# Nanobody substitutions against a Poaceae HMA domain-containing protein

Target, an HMA domain-containing protein from Poaceae: MSDKFYRMTVRMSIDCNGCYKRIRRVLLQMQEDLDSHLIDRKQQRVSVCGAFVPQDVAIKLRNKANRRVEILEIKEIDAGDGHRP

Starting nanobody (VHH), numbered sequentially along the chain: QVQLVESGGGSVQAGGSLRLSCAASGTTSSIKTFGWFRQAPGKEREGVAALLREYEITYYADSVKGRFTVSLDNAKNTVYLQMNSLKPEDTALYYCAAARSDDLIGLKPEDFDYWGQGTQVTVSA

Predicted structure:
């Protein structure tokens, strides 16, 4: 899908076990798009890494989890990260 | 063919709140993203918030997270910016913007097709 590797963090309401399980199930269904995910229930955040188009993943999360999504950070990850010319 | 009209600007003391409105008219069915931008004197225009219309996915600049909220009233074709805990650094001319695309990464002015005239927000210490 994308030639670029990203880490994206979103805020989503994760205030119950059912909510957590639903979000986890949705993320697992996106395994072809995501290399990894992290669900931070205390901070109500989801982080995903992979070669994806960030807005496409955010839209899939919103639709499949049926929850509001706020994009907190999108960071391109490559060999140049942290280097300066 | 899309017109955006902002309102709700004004003067407020630090710590106060303001609510900006942006009414959209014309061929509004083409709009997929609403955005708020601001420009302080001597600075570049910067993105404040965006909302993907169909999904109500939101994105905020780091400087306003937790203080500003963007929302949409689809029936009125009106987007709002609720600004709480205002600081003198928030003083700027605020613009409503709209885009026919929802492929936003960051709040870049060049990604937006339509712009309002701006409404002034002044926050005194």
């Amino acid at each position: 899908m994308s030639d670029k590797f990203y880490r994206m963090t979103v805020r989503m309401s994760i205030d119950c076990n059912g909510c957590y399980k639903r979000i986890r199930r949705v993320l697992l269904q996106m395994q072809e798009d995501l290399d990894s995910h992290l669900i931070d229930r205390k901070q109500q955040r989801v982080s995903v890494c992979g070669a994806f188009v960030p807005q496409d993943v955010a839209i899939k999360l919103r639709n499949k989890a049926n929850r509001r999504v706020e994009i907190l950070e999108i960071k391109e990850i490559d060999a140049g990260d942290g280097h300066r010319p | 063919q899309v017109q955006l009209v902002e309102s709700g600007g004004g003067s407020v003391q630090a710590g106060g709140s303001l609510r900006l409105s942006c009414a959209a008219s014309g061929t509004t069915s083409s709009i997929k993203t609403f955005g708020w931008f601001r420009q302080a004197p001597g600075k570049e225009r910067e993105g404040v918030a965006a909302l993907l219309r169909e999904y109500e996915i939101t994105y905020y600049a780091d400087s306003v997270k937790g203080r500003f909220t963007v929302s949409l009233d689809n029936a009125k074709n009106t987007v709002y910016l609720q600004m709480n805990s205002l600081k003198p650094e928030d003083t700027a001319l605020y613009y409503c913007a709209a885009a026919r695309s929802d492929d936003l990464i960051g709040l870049k002015p060049e990604d937006f097709d339509y712009w309002g005239q701006g409404t002034q927000v002044t926050v005194s210490a």

All structures and binding effects described here were computed rather than measured.

## CDR2 and CDR3 along the target helix

The first candidate carried D103G in CDR3, where the aspartate had only grazed target Q55. It was predicted to engage the target far less tightly than the incumbent, at this point the starting design, and was dropped. No reliable bound structure emerged. So marginal a contact did not explain the loss, although glycine may have loosened the loop.

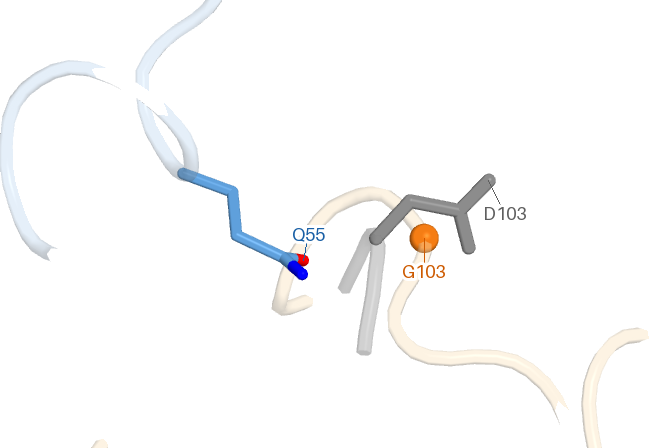
Binder D103G beside target Q55, with the old side chain in gray, the new one in orange and target residues in blue. Only one of the repeated predictions is pictured each time, with dashes for its possible hydrogen bonds; the description keeps to bonds found in a majority of the models.

L52M changed a CDR2 leucine that rested against target I59. The predicted effect on binding was favorable, and this candidate became the incumbent. Methionine kept the I59 contact and also reached target Q55, probably because its longer, flexible chain could lie along the helix. The gain came even though binder E56 lost its salt bridge to target R68 and binder I105 lost touch with target P54.

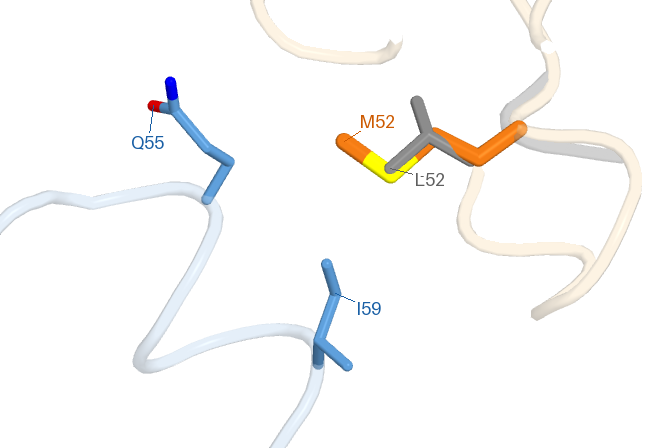
Binder L52M with target Q55 and I59.

I57V shortened a CDR2 isoleucine that sat among target A58, I59 and R62 on the helix, V69 in a loop and I71 on a strand. Binding was expected to fall sharply relative to the incumbent, and the substitution was discarded. The variant could not be placed on the target with confidence. Valine is just one carbon smaller, which suggested that this largely hydrophobic site needed to be filled closely.

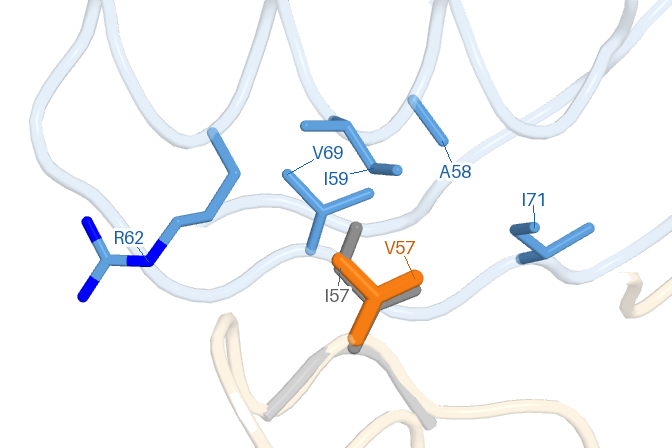
Binder I57V among target A58, I59, R62, V69 and I71.

M52H+D103E replaced the methionine lying against target Q55 and I59, along with the aspartate that now also pressed on Q55. In the model, this binder held the target less tightly than the incumbent did, and it was not kept. Both new side chains merely brushed Q55, and the contact from position 52 to target I59 disappeared, although binder D102 gained a backbone hydrogen bond to Q55. Poorer hydrophobic cover of the helix was a plausible cause, but the two substitutions were not tested separately.

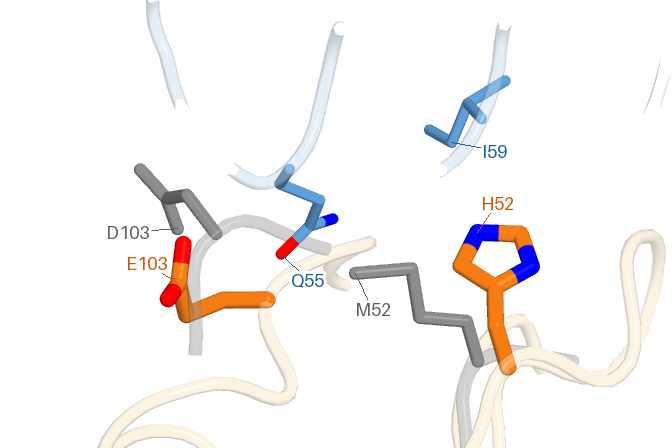
Binder M52H+D103E with target Q55 and I59.

## CDR2 between the target helix and strand

T58R altered the CDR2 residue whose backbone formed hydrogen bonds with the backbone of target V69 and I71. The computed effect on binding was strongly unfavorable, so threonine stayed. No dependable complex was obtained. Threonine branches at its beta carbon and favors an extended backbone, so a long, charged arginine may have been less able to support this strand-like pairing.

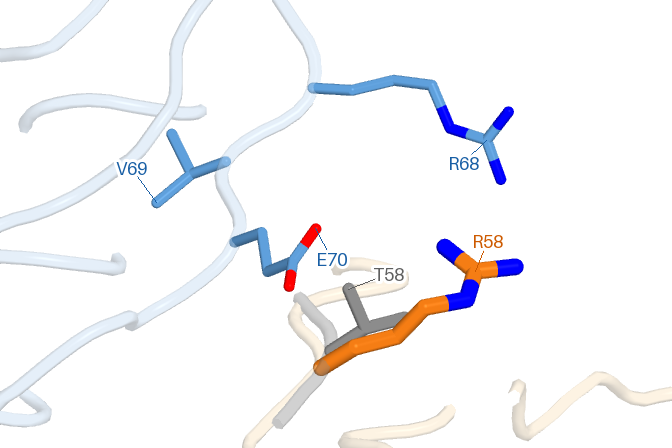
Binder T58R near target R68, V69 and E70.

I57M exchanged the isoleucine nestled among target A58, I59, R62, V69 and I71 for an unbranched residue of similar size. Binding was expected to drop far below that of the incumbent, which was retained. The modelling did not settle on a bound arrangement. Since methionine is also hydrophobic, the site appeared to depend on shape as well as on nonpolar bulk.

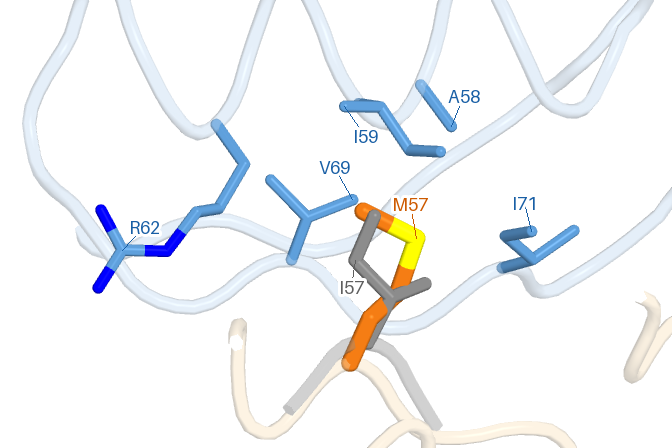
Binder I57M among target A58, I59, R62, V69 and I71.

Y59M replaced a CDR2 tyrosine that leaned on target I71. The resulting binder was predicted to grip the target more tightly than the incumbent and took its place, now carrying L52M+Y59M. Methionine touched both target I71 and I74, and binder I105 regained its contact with target P54. A flexible, nonpolar chain probably conformed to these strand isoleucines better than a rigid ring did.

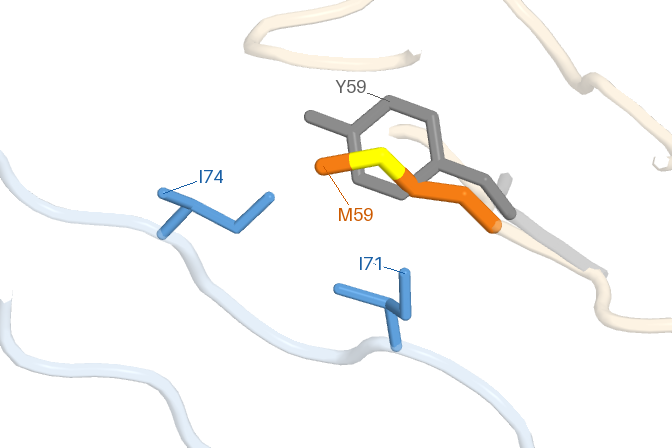
Binder Y59M with target I71 and I74.

Y55S+D102E changed a CDR2 tyrosine that lay against target I59 and N63 and made a backbone hydrogen bond to target R62, together with a CDR3 aspartate that skimmed target Q55. The prediction for binding was unfavorable, and neither substitution was carried forward. Serine preserved the hydrogen bond but lost the ring's contacts, while glutamate only grazed target Q55 and I59. Uncovering the helix seemed the likelier cost, though a contribution from D102E could not be excluded.

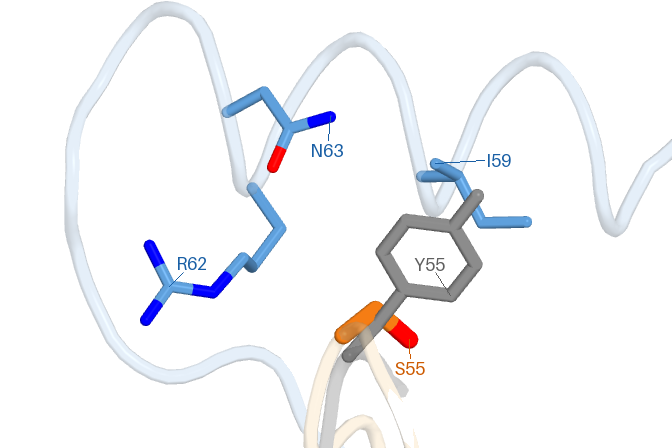
Binder Y55S with target I59, R62 and N63.

T58H put an imidazole ring at the position paired through its backbone with target V69 and I71. Binding was expected to decrease greatly relative to the incumbent, and the candidate was set aside. The backbone hydrogen bonds survived, so the contacts did not account for the loss. As with arginine, a larger side chain lacking threonine's branch may have suited this stretch poorly.

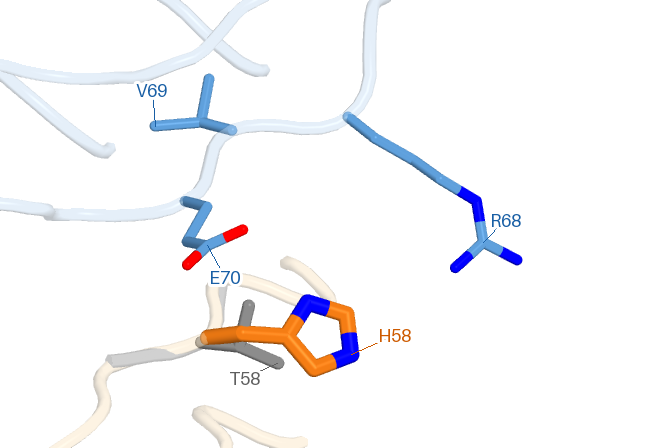
Binder T58H near target R68, V69 and E70.

I57T introduced a hydroxyl where isoleucine met target A58, I59, R62, V69 and I71. This binder was computed to hold the target much more weakly than the incumbent did, and it went no further. Its position on the target was left uncertain. Threonine retained the branch but was smaller and more polar, and presumably left a gap among the nonpolar side chains.

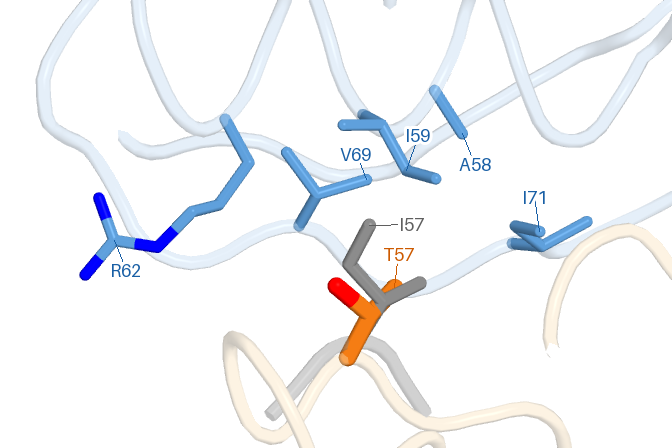
Binder I57T, laid onto the earlier design's pose, with target A58, I59, R62, V69 and I71.

Y55A+I57Q removed the ring covering target I59 and N63, at the residue hydrogen-bonded to target R62, and placed an amide in the site that isoleucine had filled between helix and strand. The modelled effect on binding was highly unfavorable, and the incumbent stood. No trustworthy bound structure was found. The results at position 57 suggested that glutamine alone could have done this, but the share of each substitution remained unknown.

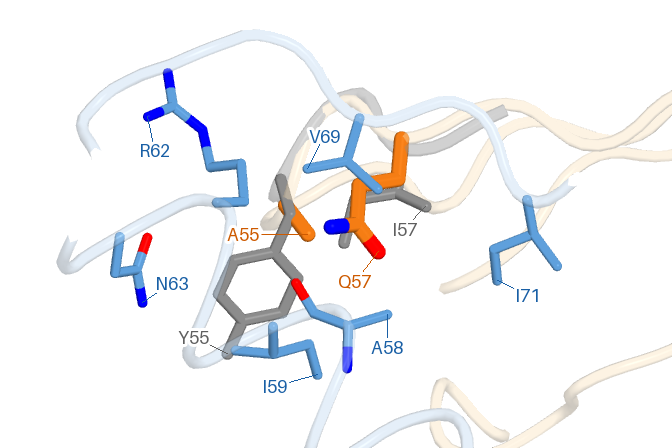
Binder Y55A+I57Q, laid onto the earlier design's pose, with target A58, I59, R62, N63, V69 and I71.

M52F+M59A changed both introduced methionines, of which M52 then contacted target I59 and M59 contacted target I71 and I74. Binding was expected to decline steeply, so both methionines were kept. The variant had no well-defined placement on the target. Phenylalanine may have been too rigid against the helix, or alanine too short to reach the strand, and the paired result could not distinguish these explanations.

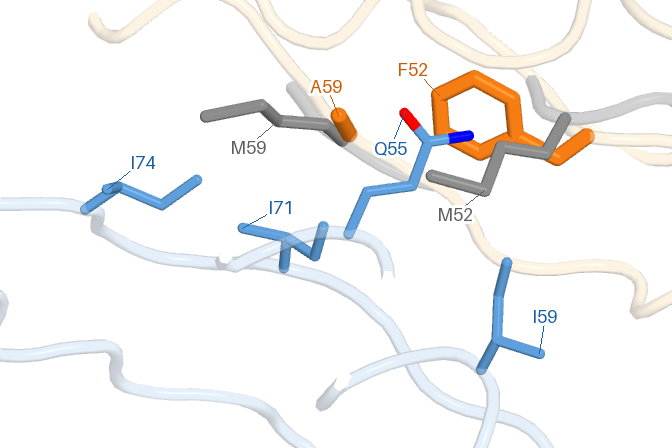
Binder M52F+M59A with target Q55, I59, I71 and I74.

## CDR3 near target P54 and Q55

I105W enlarged a CDR3 residue that touched target P54 and I74. The binder bearing it was predicted to engage the target less tightly than the incumbent, and it was not adopted. Tryptophan maintained those contacts and added target Q55, so the contacts alone did not explain the decline. The bulky indole may have been awkward to accommodate despite touching more of the target.

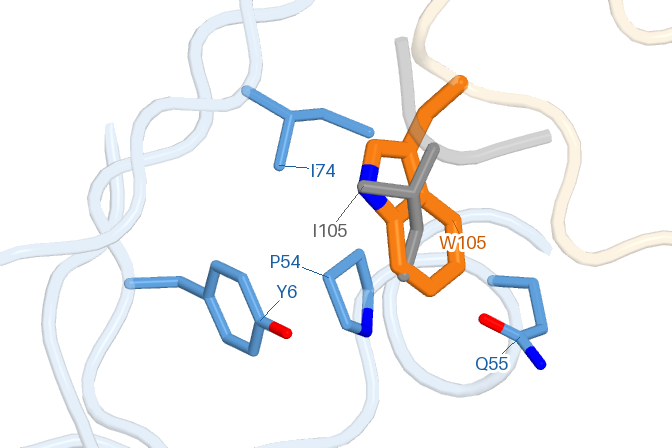
Binder I105W with target Y6, P54, Q55 and I74.

D103G+L104G removed adjacent CDR3 side chains: the aspartate rested on target Q55, and the leucine had no persistent target contact. The computed effect on binding was favorable, and the pair joined L52M and Y59M in a new incumbent. G103 only brushed Q55 and G104 made no lasting contact, but binder D102 now lay against target Q55 and I59, while binder I105 left target P54 and I74. The glycines probably let the loop settle differently against the helix. D103G alone had fared very poorly in the starting design, but the background had since changed and L104G was never tested alone, so neither could be given the credit.

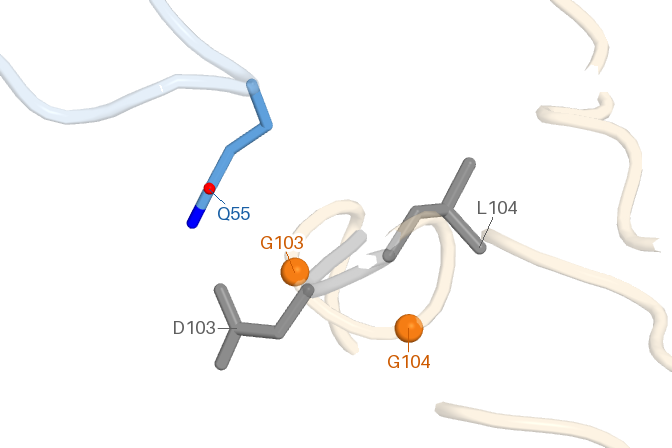
Binder D103G+L104G near target Q55.

## CDR2 from position 55 to 59

I57T was tried again in the new background, where isoleucine still contacted target A58, I59, R62, V69 and I71. Binding was expected to fall far short of the incumbent's, and isoleucine was retained. Once more, no reliable complex resulted. The altered CDR3 had apparently not relaxed the need for a close hydrophobic fit here.

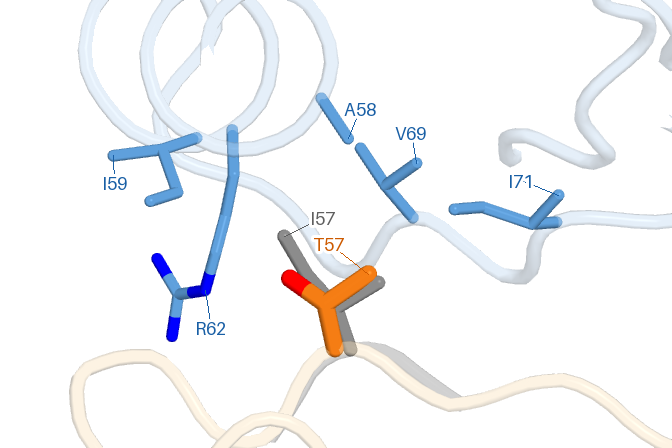
Binder I57T among target A58, I59, R62, V69 and I71.

M59I substituted a branched side chain for the methionine, which by then touched only target I71. This binder was predicted to engage the target much less tightly than the incumbent and was discarded. Isoleucine still met I71, so no lost contact explained the result. Tyrosine and methionine are both longer and unbranched at the beta carbon, which suggested that reach or crowding near the backbone mattered.

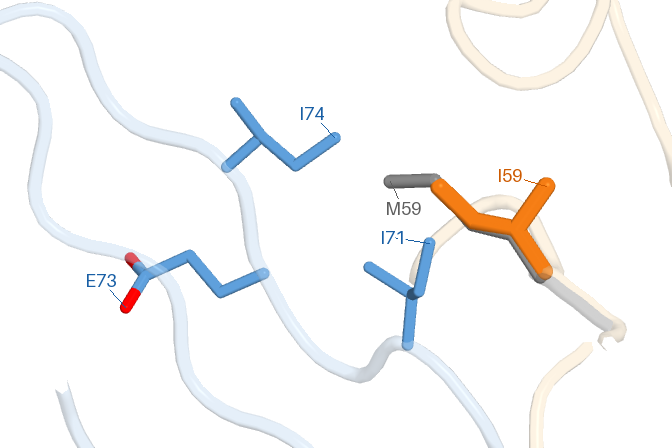
Binder M59I with target I71, E73 and I74.

Y55K+M59T replaced the tyrosine lying over target I59, R62 and N63, with its backbone hydrogen bond to R62, and the methionine against target I71. The predicted effect on binding was strongly unfavorable, and neither was kept. The bound arrangement could not be established. Lysine would have brought a positive charge near R62, and threonine shared the branching of the isoleucine just tried at binder position 59, so either could have contributed.

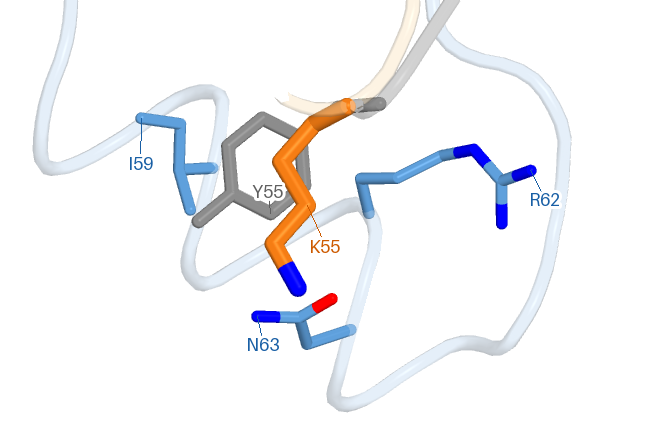
Binder Y55K with target I59, R62 and N63.

E56A+I57K changed a glutamate that now only skimmed target R68 and V69, and the isoleucine enclosed by target A58, I59, R62, V69 and I71. Binding was expected to decrease sharply, and the incumbent was unchanged. No credible placement on the target emerged. Burying a charge in the hydrophobic site was the more likely cause, although E56A was not examined alone.

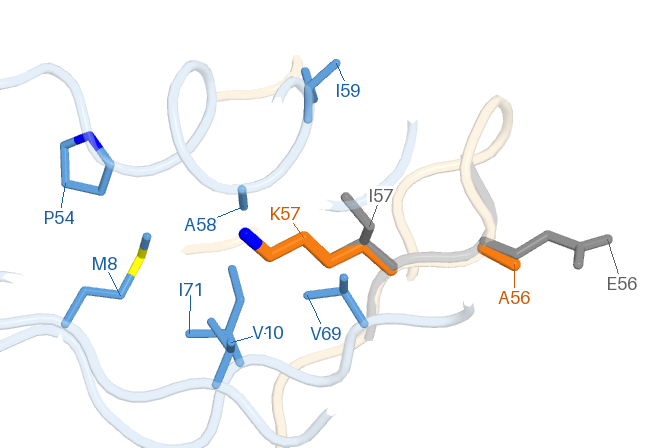
Binder E56A+I57K, laid onto the earlier design's pose, with target M8, V10, P54, A58, I59, V69 and I71.

T58Y placed a large aromatic residue where threonine paired with the backbone of target V69 and I71. The modelled binder held the target far less tightly than the incumbent did, and it was not taken forward. As with histidine, the hydrogen bonds persisted and the contacts offered no explanation. Arginine, histidine and tyrosine together pointed to a preference for a compact, strand-favoring side chain.

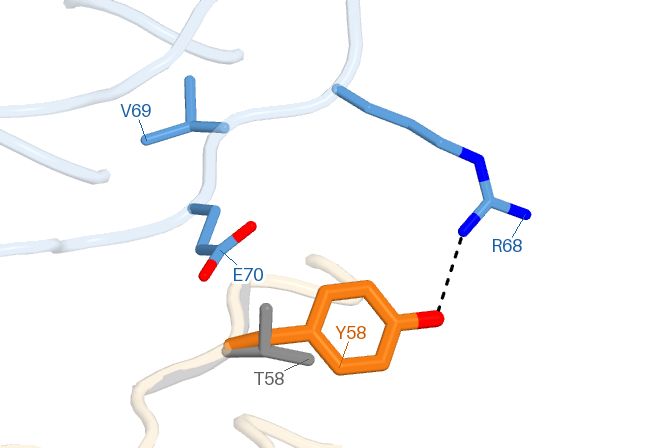
Binder T58Y near target R68, V69 and E70.

## What the target wants from a binder

The best design overall carried L52M+Y59M+D103G+L104G. It was predicted to bind far better than the starting nanobody, and its interface was modelled with confidence.

Final sequence: QVQLVESGGGSVQAGGSLRLSCAASGTTSSIKTFGWFRQAPGKEREGVAALMREYEITMYADSVKGRFTVSLDNAKNTVYLQMNSLKPEDTALYYCAAARSDGGIGLKPEDFDYWGQGTQVTVSA

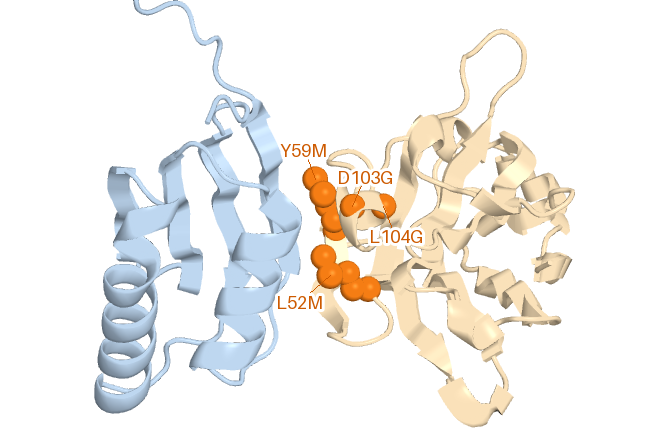
The whole final complex, with the target in pale blue, the binder in pale orange and the side chains that differ from the start as orange spheres.

The predictions favored an interface carried mainly by CDR2. Binder position 57 needed isoleucine in the site formed by target A58, I59, R62, V69 and I71, and position 58 did best as threonine, pairing backbones with target V69 and I71. On either side, flexible, nonpolar methionines were preferred, at binder 52 against target Q55 and I59 and at binder 59 against target I71. Binder Y55 covered target I59, R62 and N63, and its ring appeared worth keeping, although it was only replaced alongside other substitutions.

Framework residues Y60 and K65 met target E70 and L72, respectively, but were never varied. In CDR3, the predictions favored the glycine pair at 103 and 104, with binder D102 against the helix and binder I105 against target I71. The salt bridge to target R68 appeared dispensable.

The predictions argued against smaller, unbranched or polar replacements at binder 57, large side chains at 58, beta-branched ones at 59 and tryptophan at 105. Keeping or adding contacts did not ensure better predicted binding, and the shape of each side chain seemed to matter as much as its hydrophobicity.